# Reading the interface of a minibinder against Q9ZU90

The starting design is a helical, 100-residue minibinder that rests its second, third and fourth helices against its target, the protein with UniProt accession Q9ZU90.

Target: MKTELEEEEEEEWRSVHEVLLIVLPYLHSLFELLSMIRVSRSLRDAIRDETALWTKLVIEPPLSSRLTDDILSEFSSKSAGKLKTLILRQCLMVTNKGLRRVVDANPLITKIIVPGCSGLTPEGIMECVESLSKNNHKLETLHINGVNGFTKQHLSALYTYLSSEGTIDLEVCPKCDEVRMIPSCSRESCNQKQRKCRGCWLCIPRCAECAVCLVGSDTESQEAACGNDDVLCLECWLVLPKCRFCNKPYCTNHSSRRHEIAITDAASRPSFECEACYYRAGTNPYEVDYQI

Starting design: TDQERINDYMQEANELQDEGNYELAVLMFFLAIFISREHNDKTMVAQIYNRLATLFSQMGNHELAIWWYRFALDVATELGDQETIEDVRDELERIKSQHE

In silico complex, binder last:
Amino acid sequence: MKTELEEEEEEEWRSVHEVLLIVLPYLHSLFELLSMIRVSRSLRDAIRDETALWTKLVIEPPLSSRLTDDILSEFSSKSAGKLKTLILRQCLMVTNKGLRRVVDANPLITKIIVPGCSGLTPEGIMECVESLSKNNHKLETLHINGVNGFTKQHLSALYTYLSSEGTIDLEVCPKCDEVRMIPSCSRESCNQKQRKCRGCWLCIPRCAECAVCLVGSDTESQEAACGNDDVLCLECWLVLPKCRFCNKPYCTNHSSRRHEIAITDAASRPSFECEACYYRAGTNPYEVDYQI
Amino acid sequence: TDQERINDYMQEANELQDEGNYELAVLMFFLAIFISREHNDKTMVAQIYNRLATLFSQMGNHELAIWWYRFALDVATELGDQETIEDVRDELERIKSQHE
């Protein structure tokens, strides 16, 4: 009796372990890993023994909108001090204190990638990087675009904490002399050495989708549905889905603003109404055929 | 054939879940997710998130069930799948009222 049950459990366990090894390289986020450890003690123990899994923490939308300092601390504690790469995308509720807790608990971090985390400040970043620099540790990557208030002095000091090959995603804009992100331009007629298109988003008009510059050309920019004077290059405009009424597209980052139109239309493509057209027609969606 | 592999993994995962073999069911669902993501098949990804949420609810882990339902809801909202949105919202409210 006992032996037969043990044999069946051993066979099931071996099959689970074999499949787990196939799954591990493809895990997208730490939350997927943490979900699997809550399934069974056998799966938790197998995952615990795979040390490569505990070196990277990635939090991004949609989970990032729910991430507080306390939740961040809970997730990062699973790495048991082995974390090397921390990626937080658009985690608006994370503060300097929350970031500092993770950094203090994980002295081996070499990559901090925190774009759009507007709850962080230059002073908070400086404190984290200074804390990591103890014991001759060198940071390899620091992506902090979206944190406001960096100065040239901050940038110079940050580079003293990086390895010789280390990178920061901010630099001094050659047009406005402010510390900004300078997007790459993929236009063949441009290259990063040409001063004319090299500049930040405030100084150089760019496609909201692909960031190519929209200067020095008779090629007209195309209007986006996104608002705030967002524009698109012709190539992106042509491929992005358009509002059924005004023929303007959203960029990918704003695609959640679409109002889906009922599929009873004979069109083969999905169709939507942008916010501007939706609200111009009123609050009742059944009045969408209002003519002007 | 990748669509056939997804369907096979989903069918096997559903059968394993019904048998209570949650360890293998979760792993089969993740195999299906990885192929679905490579093909940008968001409809399938939302279905698998929903199945994972149901699996964790059956296991009594309502905290994880709520998170997987929220992921399913986010993808269904992006797709404009109103039926899935309402079904997932109903499940979230049921769990919140009972177990929060």

On binder helix 2, L24, L27, F30, L31 and F34 cover a hydrophobic stretch that includes target V16, V23 and M36, while binder R37 pairs with target E32. Helix 3 meets target V39, and helix 4 surrounds target F31 with L64, W67, W68 and F71. All structures and binding outcomes here come from a computer model, and none is measured.

Each trial changes the parent sequence, meaning the best binder so far.

## Trial 1: F71W and E86Q

Problem: F71 on helix 4 touches target F31 and P62, while E86 on helix 5 has no regular partner. What do tryptophan and glutamine do here?

Solution: Predicted affinity is about the same, and the parent sequence stays. W71 keeps target F31 but loses P62, so the larger ring seems to add nothing.

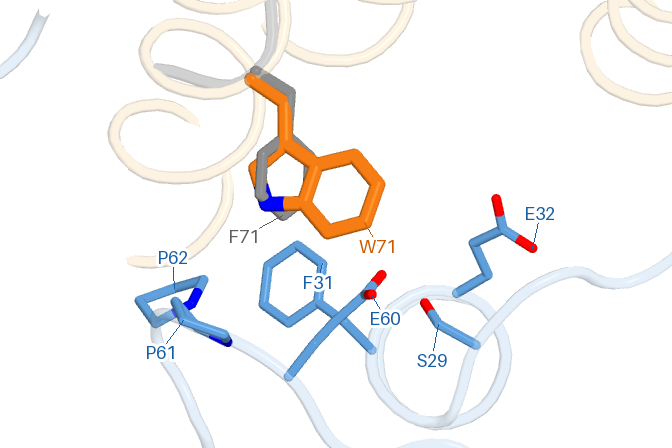
F71W near target F31 and P62, with the old side chain gray, the new one orange and target residues blue. Throughout, dashed lines are the polar contacts of just the one model drawn; the text follows the consensus of the predictions, so the two can differ.

## Trial 2: W67V

Problem: W67 on helix 4 lies against target F31 and R66. What happens when it shrinks to valine?

Solution: Computed binding hardly moves, and the change is dropped. The binder repositions, with V67 against target F31 and P62. A smaller hydrophobic group can apparently serve here.

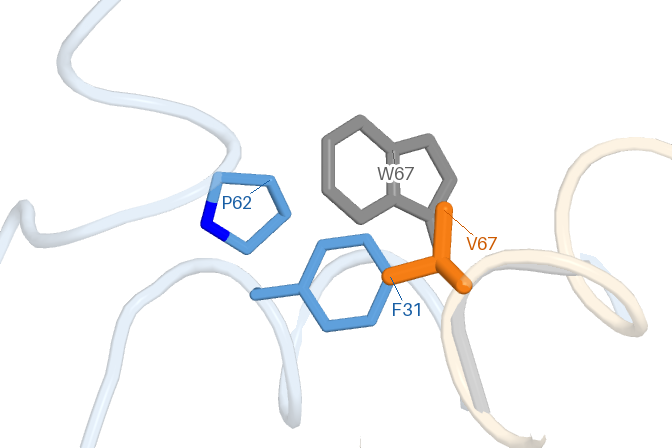
W67V beside target F31 and P62.

## Trial 3: N61D and E86Q

Problem: Loop residue N61 grazes target R38, and E86 has no lasting contact. What if the first gains a negative charge and the second loses one?

Solution: Predicted affinity rises slightly, and both changes are kept. D61 and binder E63 form salt bridges with target R38, while Q86 stays unengaged. Charge pairing may help, though the two changes cannot be separated.

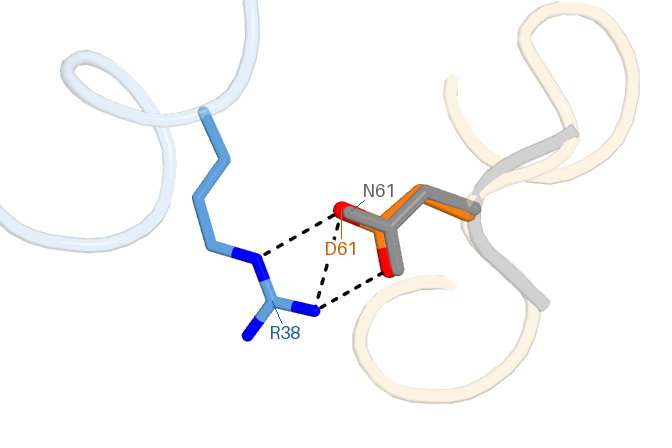
N61D beside target R38.

## Trial 4: D61N and Q86F

Problem: D61 pairs with target R38, and Q86 has no partner. How does restoring asparagine at 61 and placing phenylalanine at 86 affect binding?

Solution: The modelled interaction is about as strong as before, so the parent sequence stands. Both bridges to target R38 disappear and F86 finds no contact, which suggests the bridges matter little.

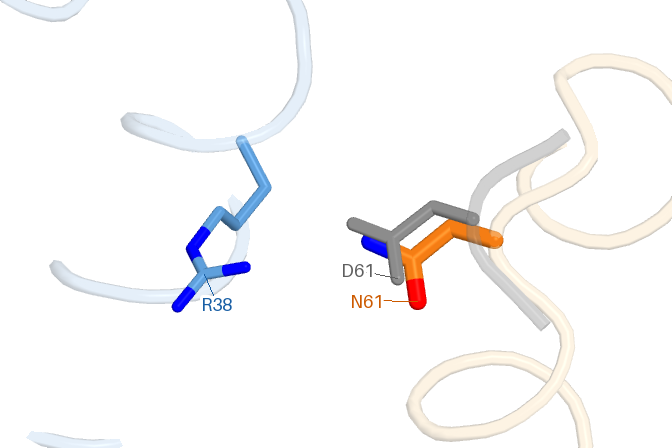
D61N beside target R38.

## Trial 5: D61N and E78D

Problem: D61 again gives up the charge facing target R38, while E78 on helix 4, which brushes target R258, is shortened. What follows?

Solution: Computed binding goes up slightly, and the new parent sequence carries E78D and E86Q. D78 forms a salt bridge with target R258, and binder Q82 reaches target P270. These contacts may offset the lost bridges to target R38.

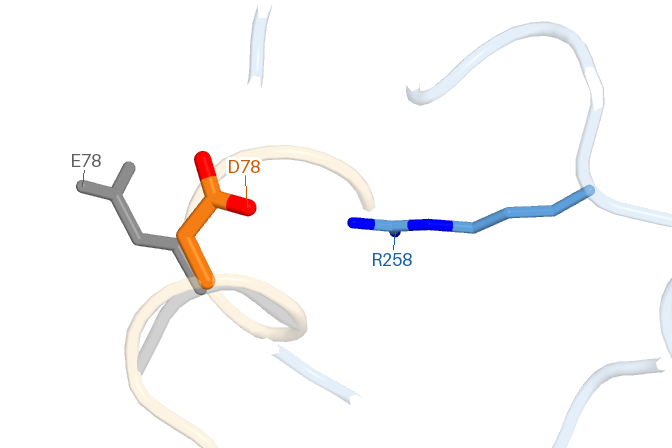
E78D beside target R258.

## Trial 6: L52M and D78E

Problem: L52 on helix 3 has no regular target contact, and D78 pairs with target R258. What do methionine and glutamate bring?

Solution: This is probably a weaker binder, by the model, and it is set aside. E78 trades the bridge for contact with target P241, while M52 remains off the interface. Either the lost bridge or altered internal packing could be responsible.

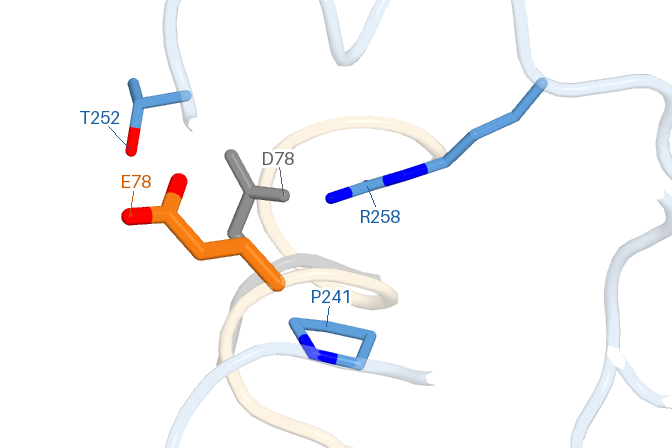
D78E among target P241, T252 and R258.

## Trial 7: W67I and W68T

Problem: On helix 4, W67 touches target F31 and P62. W68 meets target F31 and E32 and hydrogen-bonds to S35. What happens when both rings are replaced?

Solution: Predicted affinity falls sharply, and the tryptophans stay. I67 touches target F31 and L63, but T68 retains only F31, and binder F56 also loses target S35. Since valine was tolerated at 67, losing W68 is the likelier cause, although it is not tested alone.

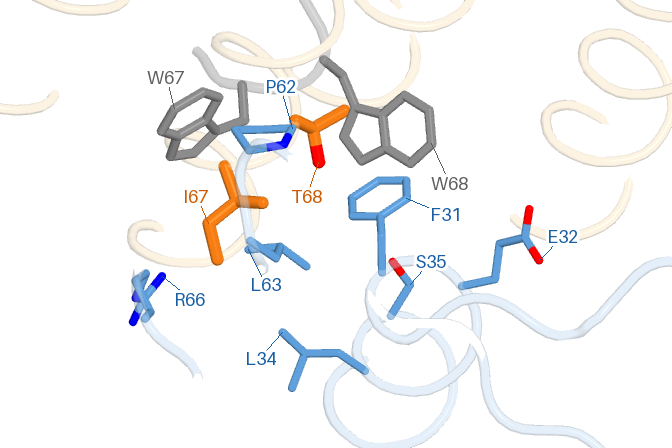
W67I and W68T near target F31, E32, S35 and L63.

## Trial 8: R70L and D78E

Problem: R70 on helix 4 has no stable partner, while D78 bridges to target R258. How do leucine and glutamate compare?

Solution: The modelled interaction gets weaker, and neither change is kept. L70 makes no lasting contact, and E78 only skims target R258. The cost could lie in the lost bridge or in replacing a charged side chain with a greasy one.

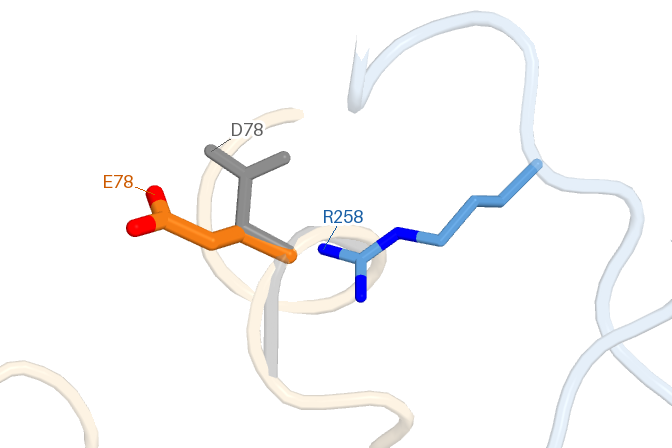
D78E beside target R258.

## Trial 9: I33L and D78E

Problem: I33 on helix 2 sits off the interface. What if it becomes leucine while D78, the partner of target R258, is lengthened?

Solution: The design is slightly more likely to bind, by the model, and the parent sequence now carries I33L and E86Q. L33 grazes target E32, and E78 grazes target T252, so the bridge appears dispensable. Leucine's greater preference for helices may steady helix 2.

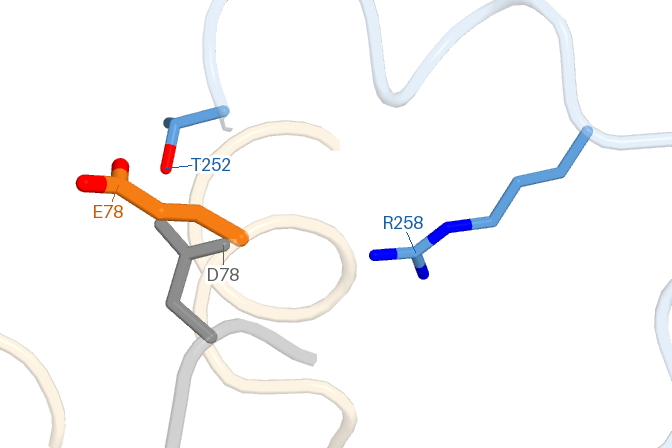
D78E near target T252 and R258.

## Trial 10: L33I and L64F

Problem: L33 brushes target E32, and L64 on helix 4 meets target F31, S35 and R38. What comes of restoring isoleucine and adding a ring?

Solution: Computed binding stays roughly level, leaving the parent sequence in place. I33 is out of contact. F64 adds target L34, but binder R89 loses a salt bridge with target E260, so gains and losses may cancel.

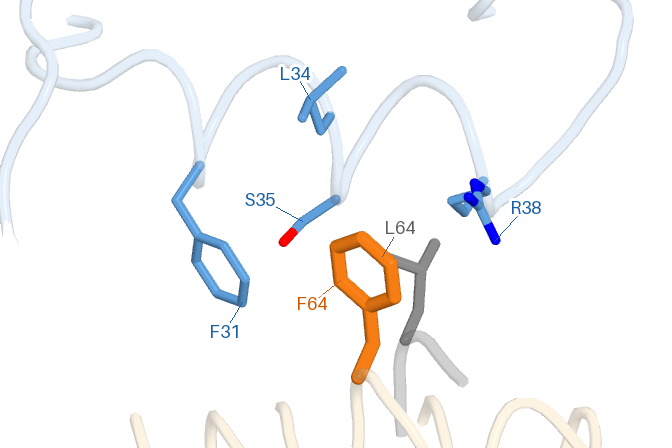
L64F among target F31, L34, S35 and R38.

## Trial 11: F30M and L33I

Problem: F30 on helix 2 nestles among target V23, L27, E32 and M36, with binder L33 just reaching target E32. What do methionine and isoleucine do?

Solution: The variant is expected to be a weaker binder and is discarded. M30 keeps only target E32 and M36, and I33 has no partner. L33I was tolerated alongside L64F, which points tentatively to the loss of the broad aromatic ring.

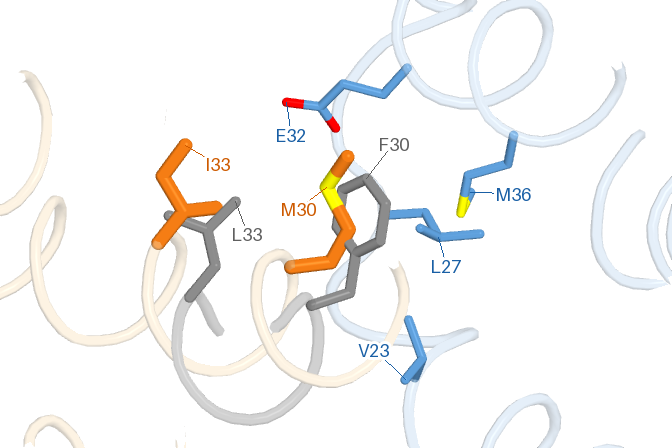
F30M and L33I near target V23, L27, E32 and M36.

## Trial 12: L64F

Problem: L64 contacts target F31, S35 and R38. What does phenylalanine do on its own?

Solution: Predicted affinity is essentially unchanged, and leucine stays. F64 again reaches target L34, while binder W68 loses target E32. The site seems to accept extra bulk without rewarding it.

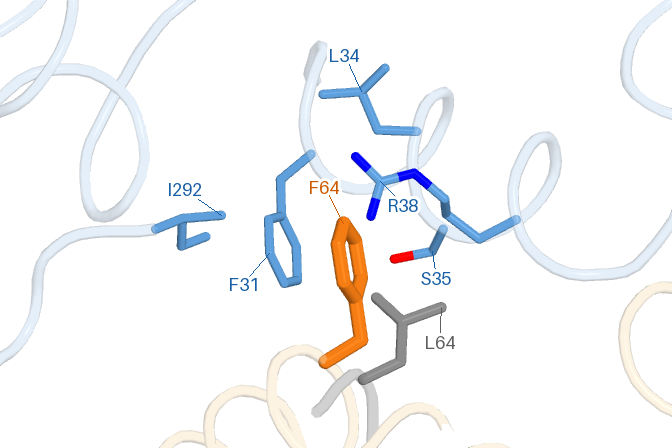
L64F near target F31, L34, S35, R38 and I292.

## Trial 13: I48A

Problem: I48 on helix 3 makes no consistent contact with the target. What happens when it is trimmed to alanine?

Solution: The modelled interaction gets stronger, and I48A joins the parent sequence. A48 is also off the interface, but binder F34 gains target V23 and L27, and binder W67 gains target I292. The effect looks indirect, perhaps because a smaller side chain lets the helices settle differently.

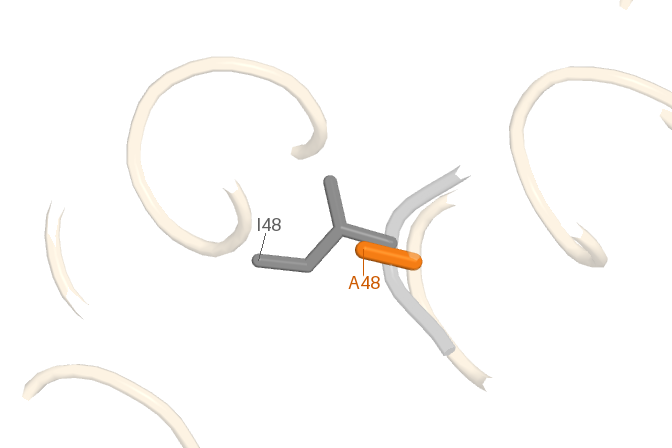
I48A, with no target residue close enough to be drawn.

## Trial 14: M28A, L33I and A48I

Problem: M28 on helix 2 leans on target W13, while L33 and A48 now have no regular contacts. What follows from shortening the first and returning the others to isoleucine?

Solution: Computed binding goes down steeply, and the parent sequence is retained. None of the new residues engages the target, the binder sits differently, and its L31 loses target I22. Losing target W13 may hurt, but its effect cannot be separated from the reversions.

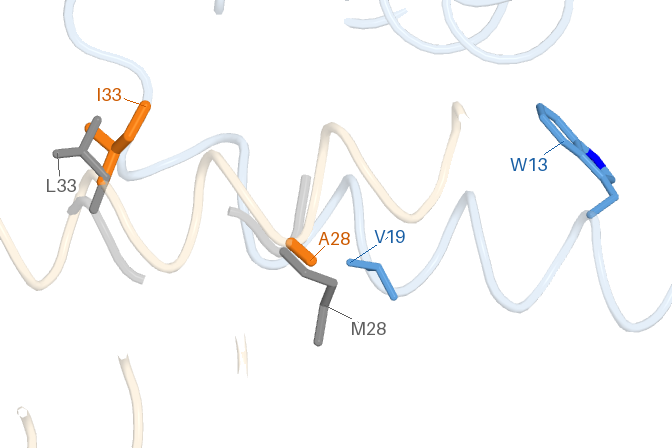
M28A and L33I with target W13 and V19.

## Trial 15: L33I, A48I and E63D

Problem: L33, A48 and helix 4's E63 all lack firm target contacts. What if the same reversions accompany a shorter acid at 63?

Solution: The model makes this design far less likely to bind, and it is dropped. D63 forms a salt bridge with target R38, but the binder moves, losing the contacts of its L31 with target I22 and its W67 with target P62. Both losses also occur in trial 14, casting suspicion on the shared reversions.

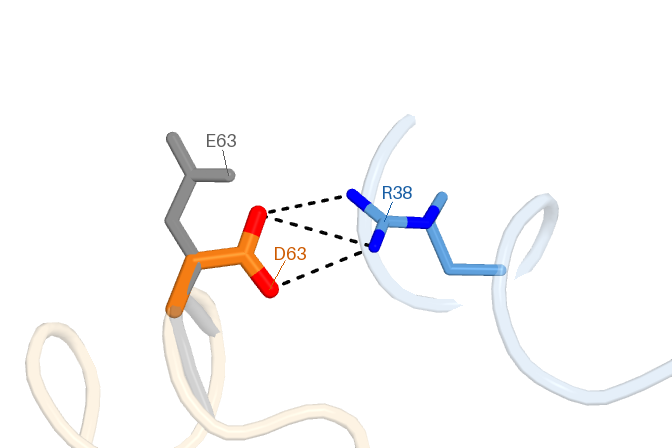
E63D beside target R38.

## The resulting design

The best design comes from trial 13 and carries I33L, I48A and E86Q. It is expected to be a far stronger binder than the starting design, with moderate confidence in the modelled interface.

Final sequence: TDQERINDYMQEANELQDEGNYELAVLMFFLALFISREHNDKTMVAQAYNRLATLFSQMGNHELAIWWYRFALDVATELGDQETIQDVRDELERIKSQHE

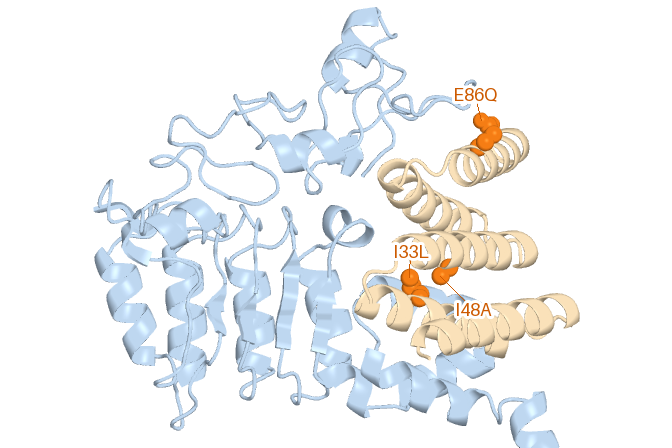
The final complex, with the target pale blue, the binder pale orange and side chains that differ from the start as orange spheres.

## What this target wants

The predictions favor a broad hydrophobic face on binder helix 2, where L24, L27, L31 and aromatic F30 and F34 cover the patch around target V19, V23 and M36, and binder M28 meets target W13. At the edges, binder E23 hydrogen-bonds to target S40, and binder R37 pairs with target E32. Binder V26, F56 and M59 cover target V39.

Around target F31, they favor hydrophobic side chains at binder positions 64, 67 and 71, with some freedom in size, and probably tryptophan at 68 for its bulk and its hydrogen bond to target S35. Away from direct contact, they favor a small alanine at binder position 48 and, less certainly, leucine at 33.

The predictions argue against stripping the rings from binder positions 30 and 68 or restoring isoleucine at both 33 and 48, though each was tested alongside other changes. Salt bridges to target R38 or R258 do not reliably raise predicted affinity, so they appear a poor trade for hydrophobic fit.